Scientist: The target is a VapC family toxin from an Acetobacteraceae type II toxin-antitoxin system: MSAAGHAGMQGGEVYVIAETVWEITRKAADGKLPPFAPFDDLGFPTFLRERGYKPLAVDWDIAARAATLPPHHRDPMDRMLIATSIATGLPIITNDAAFAAYGVRLVW

The starting nanobody, numbered sequentially, is: EVKLVESGGGLVQPGGSLRLSCAASGSDASEIFMGWYRQTPGKQRDLVADIDVIGNTYYGDSVKGRFTISRDNTKNTVYLQMNSLKPEDTAVYYCYGFTLNLDFYWGQGTQVTVSS

A model of the two together, with the target as the first chain:
Amino acid sequence: MSAAGHAGMQGGEVYVIAETVWEITRKAADGKLPPFAPFDDLGFPTFLRERGYKPLAVDWDIAARAATLPPHHRDPMDRMLIATSIATGLPIITNDAAFAAYGVRLVW
Amino acid sequence: EVKLVESGGGLVQPGGSLRLSCAASGSDASEIFMGWYRQTPGKQRDLVADIDVIGNTYYGDSVKGRFTISRDNTKNTVYLQMNSLKPEDTAVYYCYGFTLNLDFYWGQGTQVTVSS
């Protein structure tokens, strides 16, 4: 399960890690998006840009941190998001309380 | 899974107002985005408006200034206030949602008819 990072309370800058874009694009390529989704198979980055969302890179140090996180969460993409939140200080947009085990701030 | 139920459609005179509601229900009601698109027969679907869980809004050009989207996260419900309605707004309005699991859902639609 992946979610975008967030800075602010009501209405604020939202960052999306590249791995979330990868997951959506994989779903589209596998025929798992509905026919009337508001974007086509490769349209998710455009959908995000139109809404003012910003890309957020996962560099080598973040990837290494993700690999060494305590094993509360095993999904590699969620671990990338957690490691990014630790490195940037951005809270994670999620209703999954299990993320709190890593000491990151959560917003929902 | 997630179920989206629209309500509030109907027949209205030009210049009138309607308020659409869309409730999301399910054990994992976890919509990052909720919003509306509309379909007019013989035309491409038109993205009307959406709102994310933290309150950022997006409006299609044809509805800016006339329509307002809002969201009650405690009820997992999104509202579309449609003011100054025009015959061109006549369409089936579909609610859609996008979840933390990166799943996309839509409802069965509600008809809005603006008749002069």

Every structure and effect on binding here is computed rather than measured.

Do the binder mutations L102G and F104G hurt or help?

Colleague: They hurt predicted binding. In CDR3, Leu102 rests against the target's helical Thr20, Glu23 and Ile24, while Phe104 covers its Pro34, Ala37 and Pro38. The glycines only graze these patches, which probably need side chains to cover them.

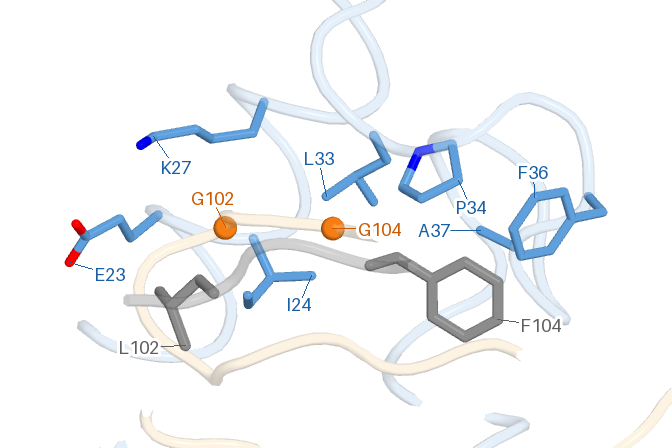
L102G and F104G near target Ile24 and Pro34, with old side chains gray, new ones orange and target residues blue. Only one of the repeated predictions is pictured each time, with dashes for its possible hydrogen bonds; a bond that most other predictions lack is treated as absent in the text.

Scientist: Is combining S30F, V53T and F98Y neutral?

Colleague: No, it's predicted to be detrimental. In CDR1, Phe30 adds target Asn95, and in CDR2, Thr53 keeps target Trp108. But CDR3's Tyr98 loses target Phe44, perhaps because a hydroxyl suits that oily patch poorly.

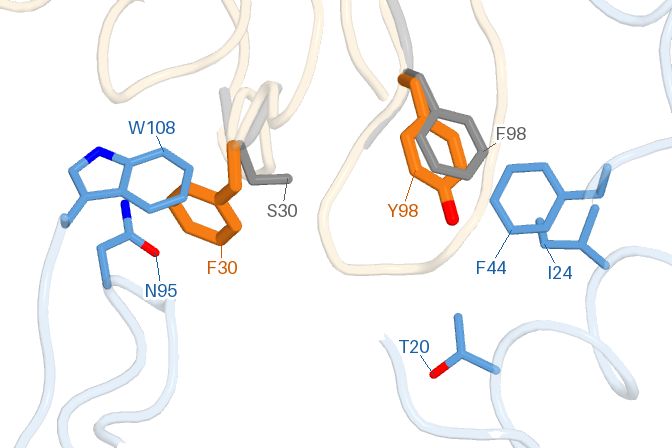
F98Y and S30F near target Phe44, Asn95 and Trp108.

Scientist: Would a candidate with Y96F, L100P and L102A bind better or worse?

Colleague: Worse; modelled binding drops and the pose shifts. In CDR3, Phe96 keeps target Pro38, but Pro100 trades the target's Met1, Thr94, Asn95 and Trp108 for Ala4, and Ala102 no longer reaches its Thr20 or Glu23. Proline may also constrain the loop.

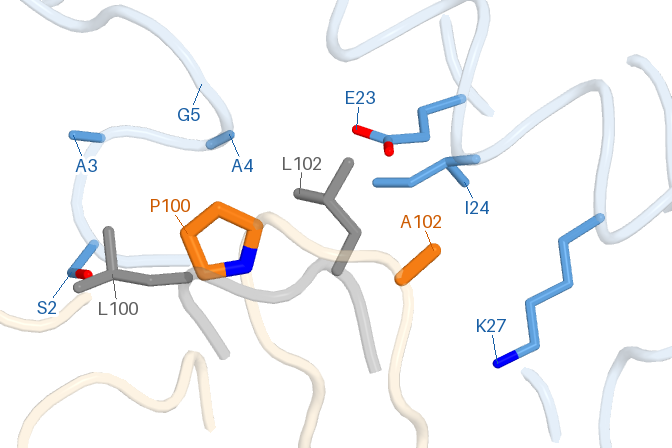
L100P and L102A near target Ala4, Glu23 and Ile24.

Scientist: After L100F and L102F, is binding more or less avid?

Colleague: Less avid, the prediction suggests. Phe100 exchanges leucine's partners for target His6. Phe102 keeps only target Ile24, losing the backbone hydrogen bond to Lys27. The two rigid rings may not fit together.

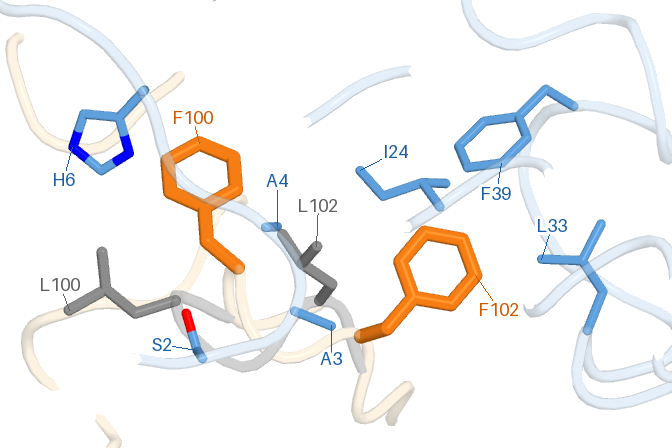
L100F and L102F near target His6 and Ile24.

Scientist: How well does it bind after D50G, Y58F and L100F?

Colleague: Far less well, by prediction. Originally, CDR2's Asp50 forms a salt bridge with target Arg51, and Tyr58 lies against the target's Glu50 and Arg51. Removing the charge is plausibly costly, but this candidate has no reliable placement from which to read new contacts.

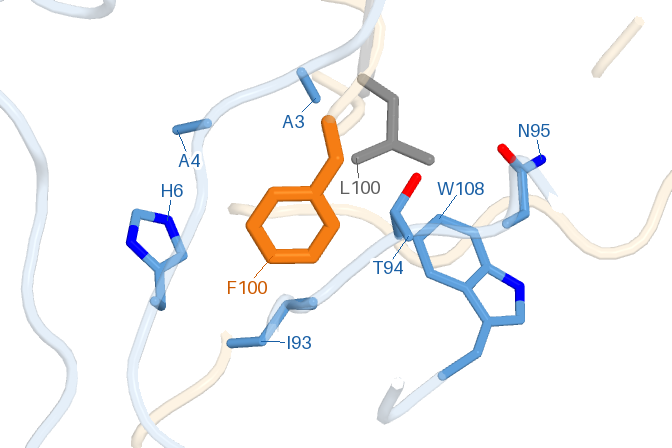
L100F near target Thr94, Asn95 and Trp108.

Scientist: Is N56Y with Y58H a downgrade?

Colleague: Yes, a predicted downgrade. His58 keeps target Glu50 and Arg51. Nearby in CDR2, Tyr56 reaches target Val14 but gives up asparagine's contact with Gly11 and hydrogen bond to the Gly12 backbone, possibly loosening the hold on that target loop.

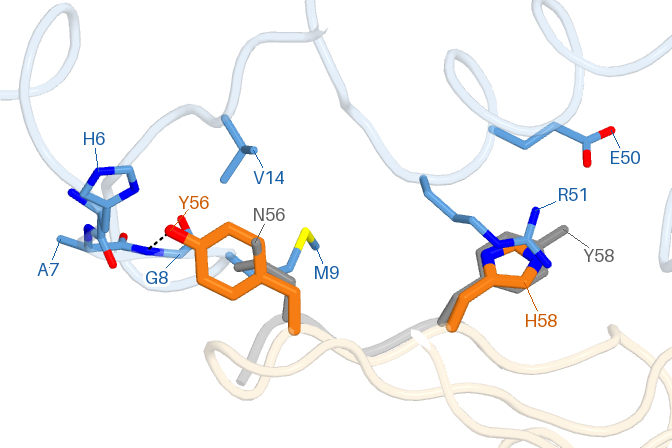
N56Y and Y58H near target Val14, Glu50 and Arg51.

Scientist: Do A29S, L100I and N101Q help or hurt?

Colleague: Neither, as modelled, so the starting design stays. Ser29 gains a backbone hydrogen bond to target Asn95 and Gln101 picks up target Met1, while Ile100 retains only target Trp108. Gains and losses may cancel.

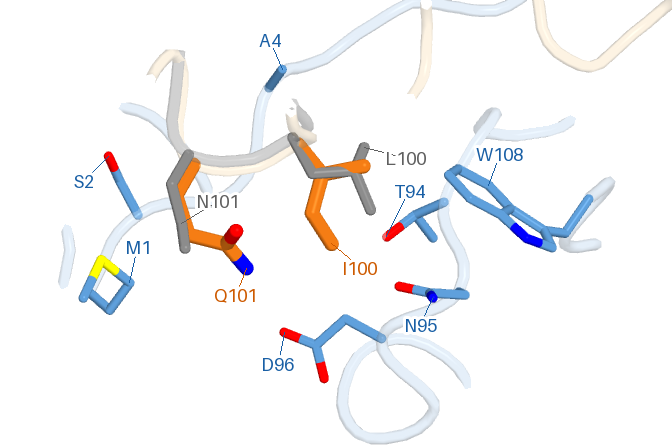
L100I and N101Q near target Met1, Asn95 and Trp108.

Scientist: Are Y96W and F104L neutral together?

Colleague: No, they're predicted to be beneficial, and both carry forward. Trp96 keeps target Pro38 and adds Phe47, while Leu104 preserves phenylalanine's partners. The broader ring at 96 plausibly helps by spanning the target's loop and helix, though neither mutation is tested alone.

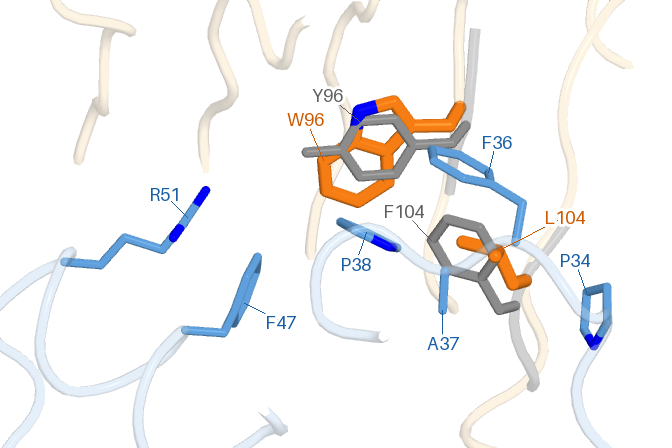
F104L and Y96W near target Pro34, Pro38 and Phe47.

Scientist: With I54L, W96Y and L104G, is it better or worse than the best design so far?

Colleague: Worse; expected binding drops. CDR2's Ile54 touches the target's Gly11, Gly12, Val14 and Ile93, whereas Leu54 keeps only Ile93. Tyr96 trades target Pro38 and Phe47 for Phe36, and Gly104 merely brushes target Pro34. Thinner nonpolar packing is the likely cost.

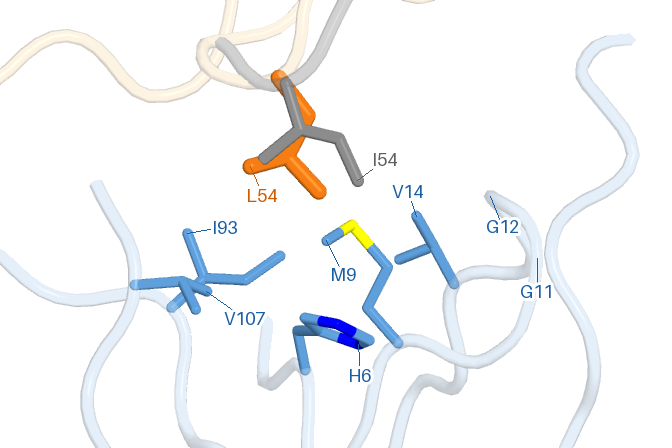
I54L near target Gly12, Val14 and Ile93.

Scientist: Do E31W and N56Y make it bind more or less avidly?

Colleague: Apparently neither; computed binding looks unchanged, and they aren't kept. CDR1's Trp31, like glutamate, hardly meets target Trp108. This time Tyr56 preserves the hydrogen bond to target Gly12, and it takes over packing against Gly12 and Val14 from binder Ile54.

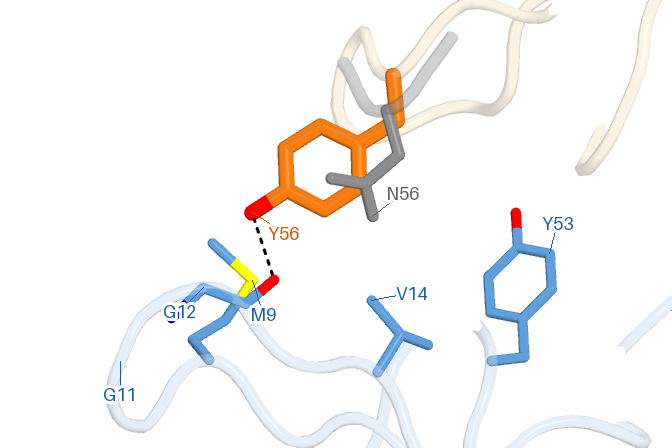
N56Y near target Gly12 and Val14.

Scientist: How does it bind after E31K, V53S and G55I?

Colleague: Probably less well, the prediction says. Lys31 stays peripheral and Ser53 still meets target Trp108. Ile55 finds no steady partner where glycine skimmed target Gln10 and Gly11. Replacing glycine may distort CDR2, since binder Asn56 loses its hydrogen bond and Ile54 some packing.

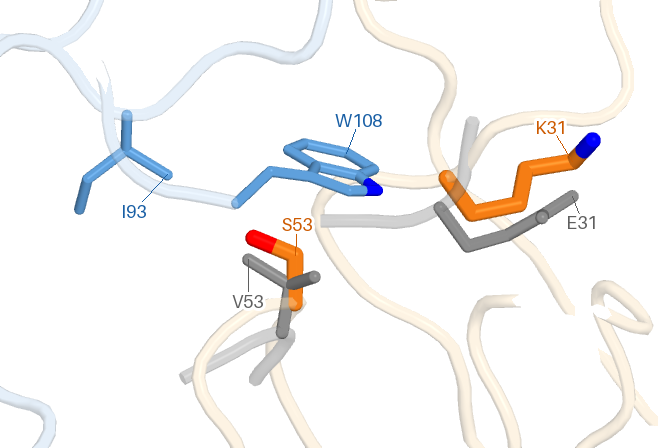
V53S and E31K near target Ile93 and Trp108.

Scientist: Should I consider D50N, I54R and L102T a downgrade?

Colleague: Yes, a large predicted one, with no dependable pose. Asn50 removes the charge paired with target Arg51, Arg54 brings charge to a position that faced nonpolar target Val14 and Ile93, and Thr102 shortens the side chain that met target Glu23. Any could contribute.

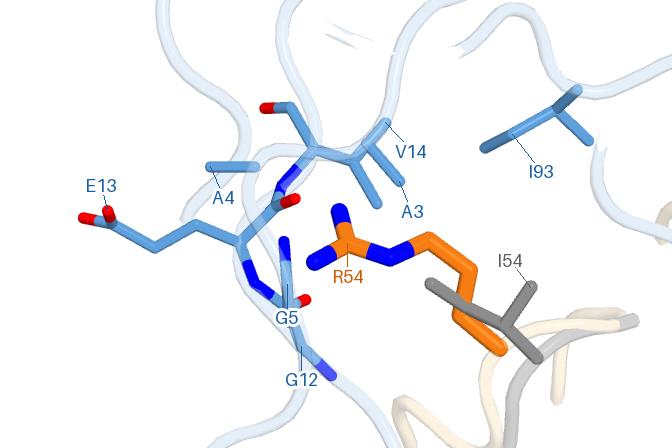
I54R laid onto the earlier design's pose, near target Val14 and Ile93.

Scientist: Do Y58F and L102Y hurt or help?

Colleague: They help predicted binding, and both are kept. Phe58 holds target Glu50 and Arg51 without a hydroxyl. Leu102 packs only against target Glu23 at this stage; Tyr102 adds the target's Thr20 and Ile24 and hydrogen-bonds to Glu23, keeping the backbone bond to Lys27. A ring with a polar tip seems suited to that mixed surface.

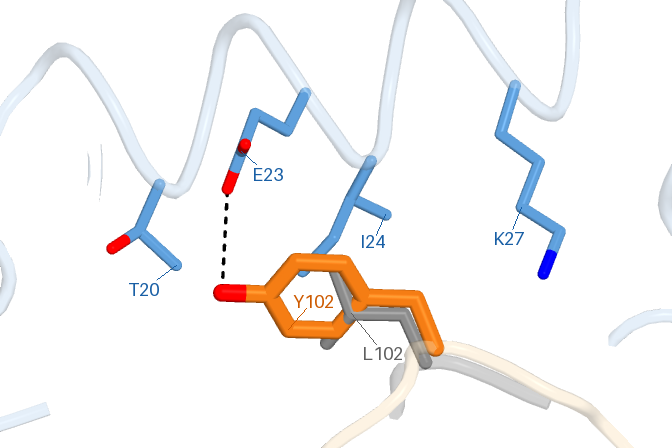
L102Y near target Thr20, Glu23, Ile24 and Lys27.

Scientist: Is D52W with F58I a neutral change?

Colleague: No, it's predicted to be strongly detrimental. In CDR2, Trp52 touches the target's Val14 and Tyr53 but sacrifices aspartate's hydrogen bond to Tyr53. Ile58 loses target Glu50. Added bulk apparently can't make up for that bond and the ring at 58.

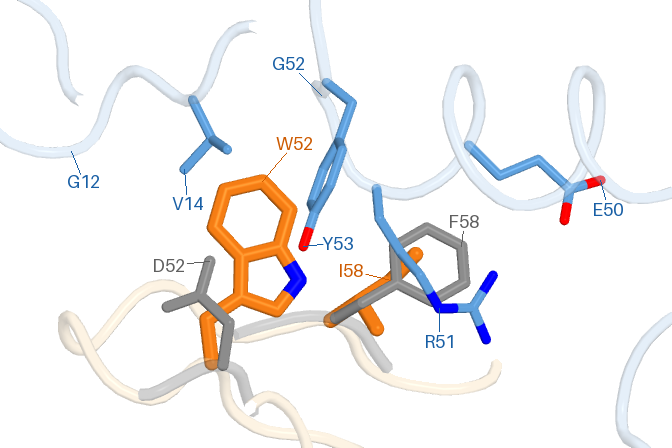
D52W and F58I near target Val14, Glu50 and Tyr53.

Scientist: Would S30N, E31W and I32W bind better or worse?

Colleague: Better; modelled binding improves, and all three carry forward. In CDR1, Ile32 touches target Trp108, whereas Trp32 nestles among the target's Ala4, Thr20, Ile24, Phe44 and Tyr53, hydrogen-bonding to the last. Asn30 moves from target Trp108 to Met1, and Trp31 remains marginal. Trp32 looks the likeliest contributor, though it isn't isolated.

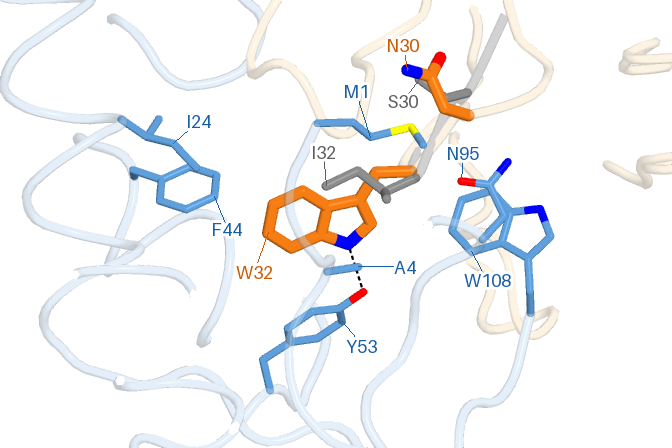
I32W and S30N near target Met1, Ile24, Phe44 and Tyr53.

Scientist: After V53I and F58Y, is binding more or less avid?

Colleague: Less avid, as computed. Ile53 adds target Ile93 and Tyr58 adds a hydrogen bond to target Glu50, so their own contacts don't explain it. The cost may lie with binder Ile54 and Asn56, which both let go of target Gly12.

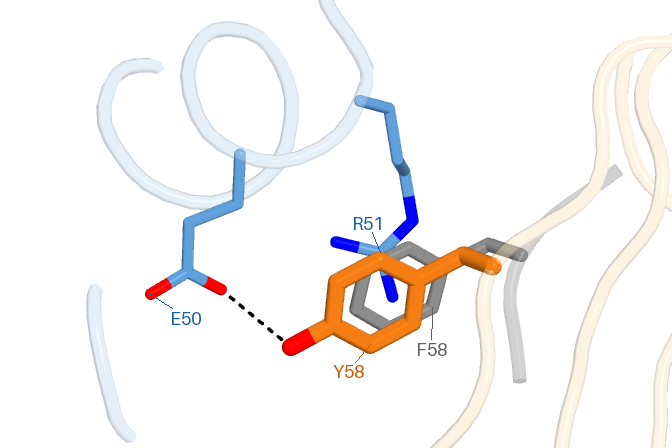
F58Y near target Glu50 and Arg51.

Scientist: How well does it bind with W32M and N101I?

Colleague: Far less well, by prediction. Met32 loses all of tryptophan's partners and touches target Ile93 instead. Ile101 still meets the target's Met1 and Lys27 but loses the hydrogen bond to Met1's backbone. Vacating the tryptophan's site probably matters, although both mutations may contribute.

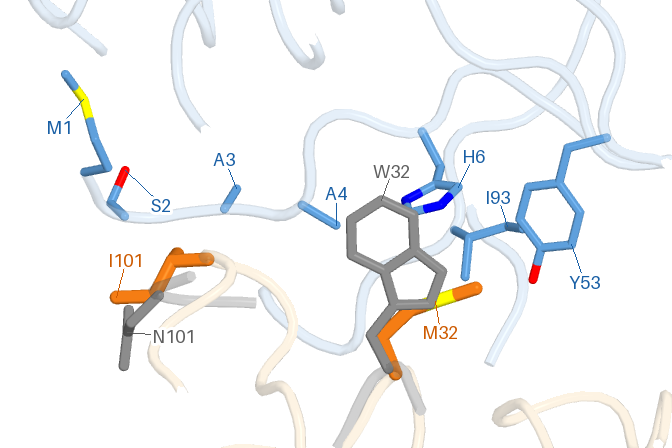
W32M and N101I near target Met1, Tyr53 and Ile93.

Scientist: Which design is best overall?

Colleague: The one carrying S30N, E31W, I32W, Y58F, Y96W, L102Y and F104L. It has a confidently modelled interface and is predicted to bind far better than the start: EVKLVESGGGLVQPGGSLRLSCAASGSDANWWFMGWYRQTPGKQRDLVADIDVIGNTFYGDSVKGRFTISRDNTKNTVYLQMNSLKPEDTAVYYCWGFTLNYDLYWGQGTQVTVSS

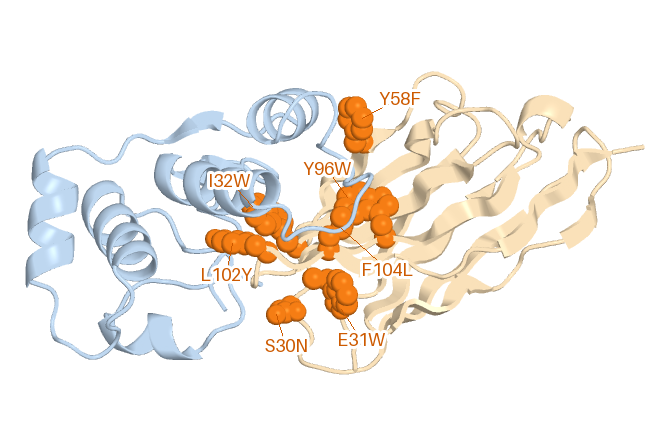
The final complex, with the target pale blue, the binder pale orange and side chains that differ from the start as orange spheres.

Scientist: What does this target want from a binder?

Colleague: The predictions favor well-placed aromatics, though the mutations come in groups, so individual roles are inferred. The binder's Trp32 sits among target Ile24, Phe44 and Tyr53, its Trp96 spans target Pro38 and Phe47, and its Tyr102 lies along the helix bearing target Glu23. Binder Ile54, Phe58, Phe98, Leu100 and Leu104 supply nonpolar packing around them.

They also favor keeping the polar anchors: binder Asp50 and Asp103 pair with target Arg51 and Lys27, while binder Asp52 and Asn56 hydrogen-bond to target Tyr53 and the Gly12 backbone.

They disfavor combinations that remove the binder's acids at 50 or 52, shrink Trp32, strip the side chains from 102 or 104, or put proline or phenylalanine at 100. Extra contacts alone aren't enough, especially when CDR2 loses its hold on target Gly12.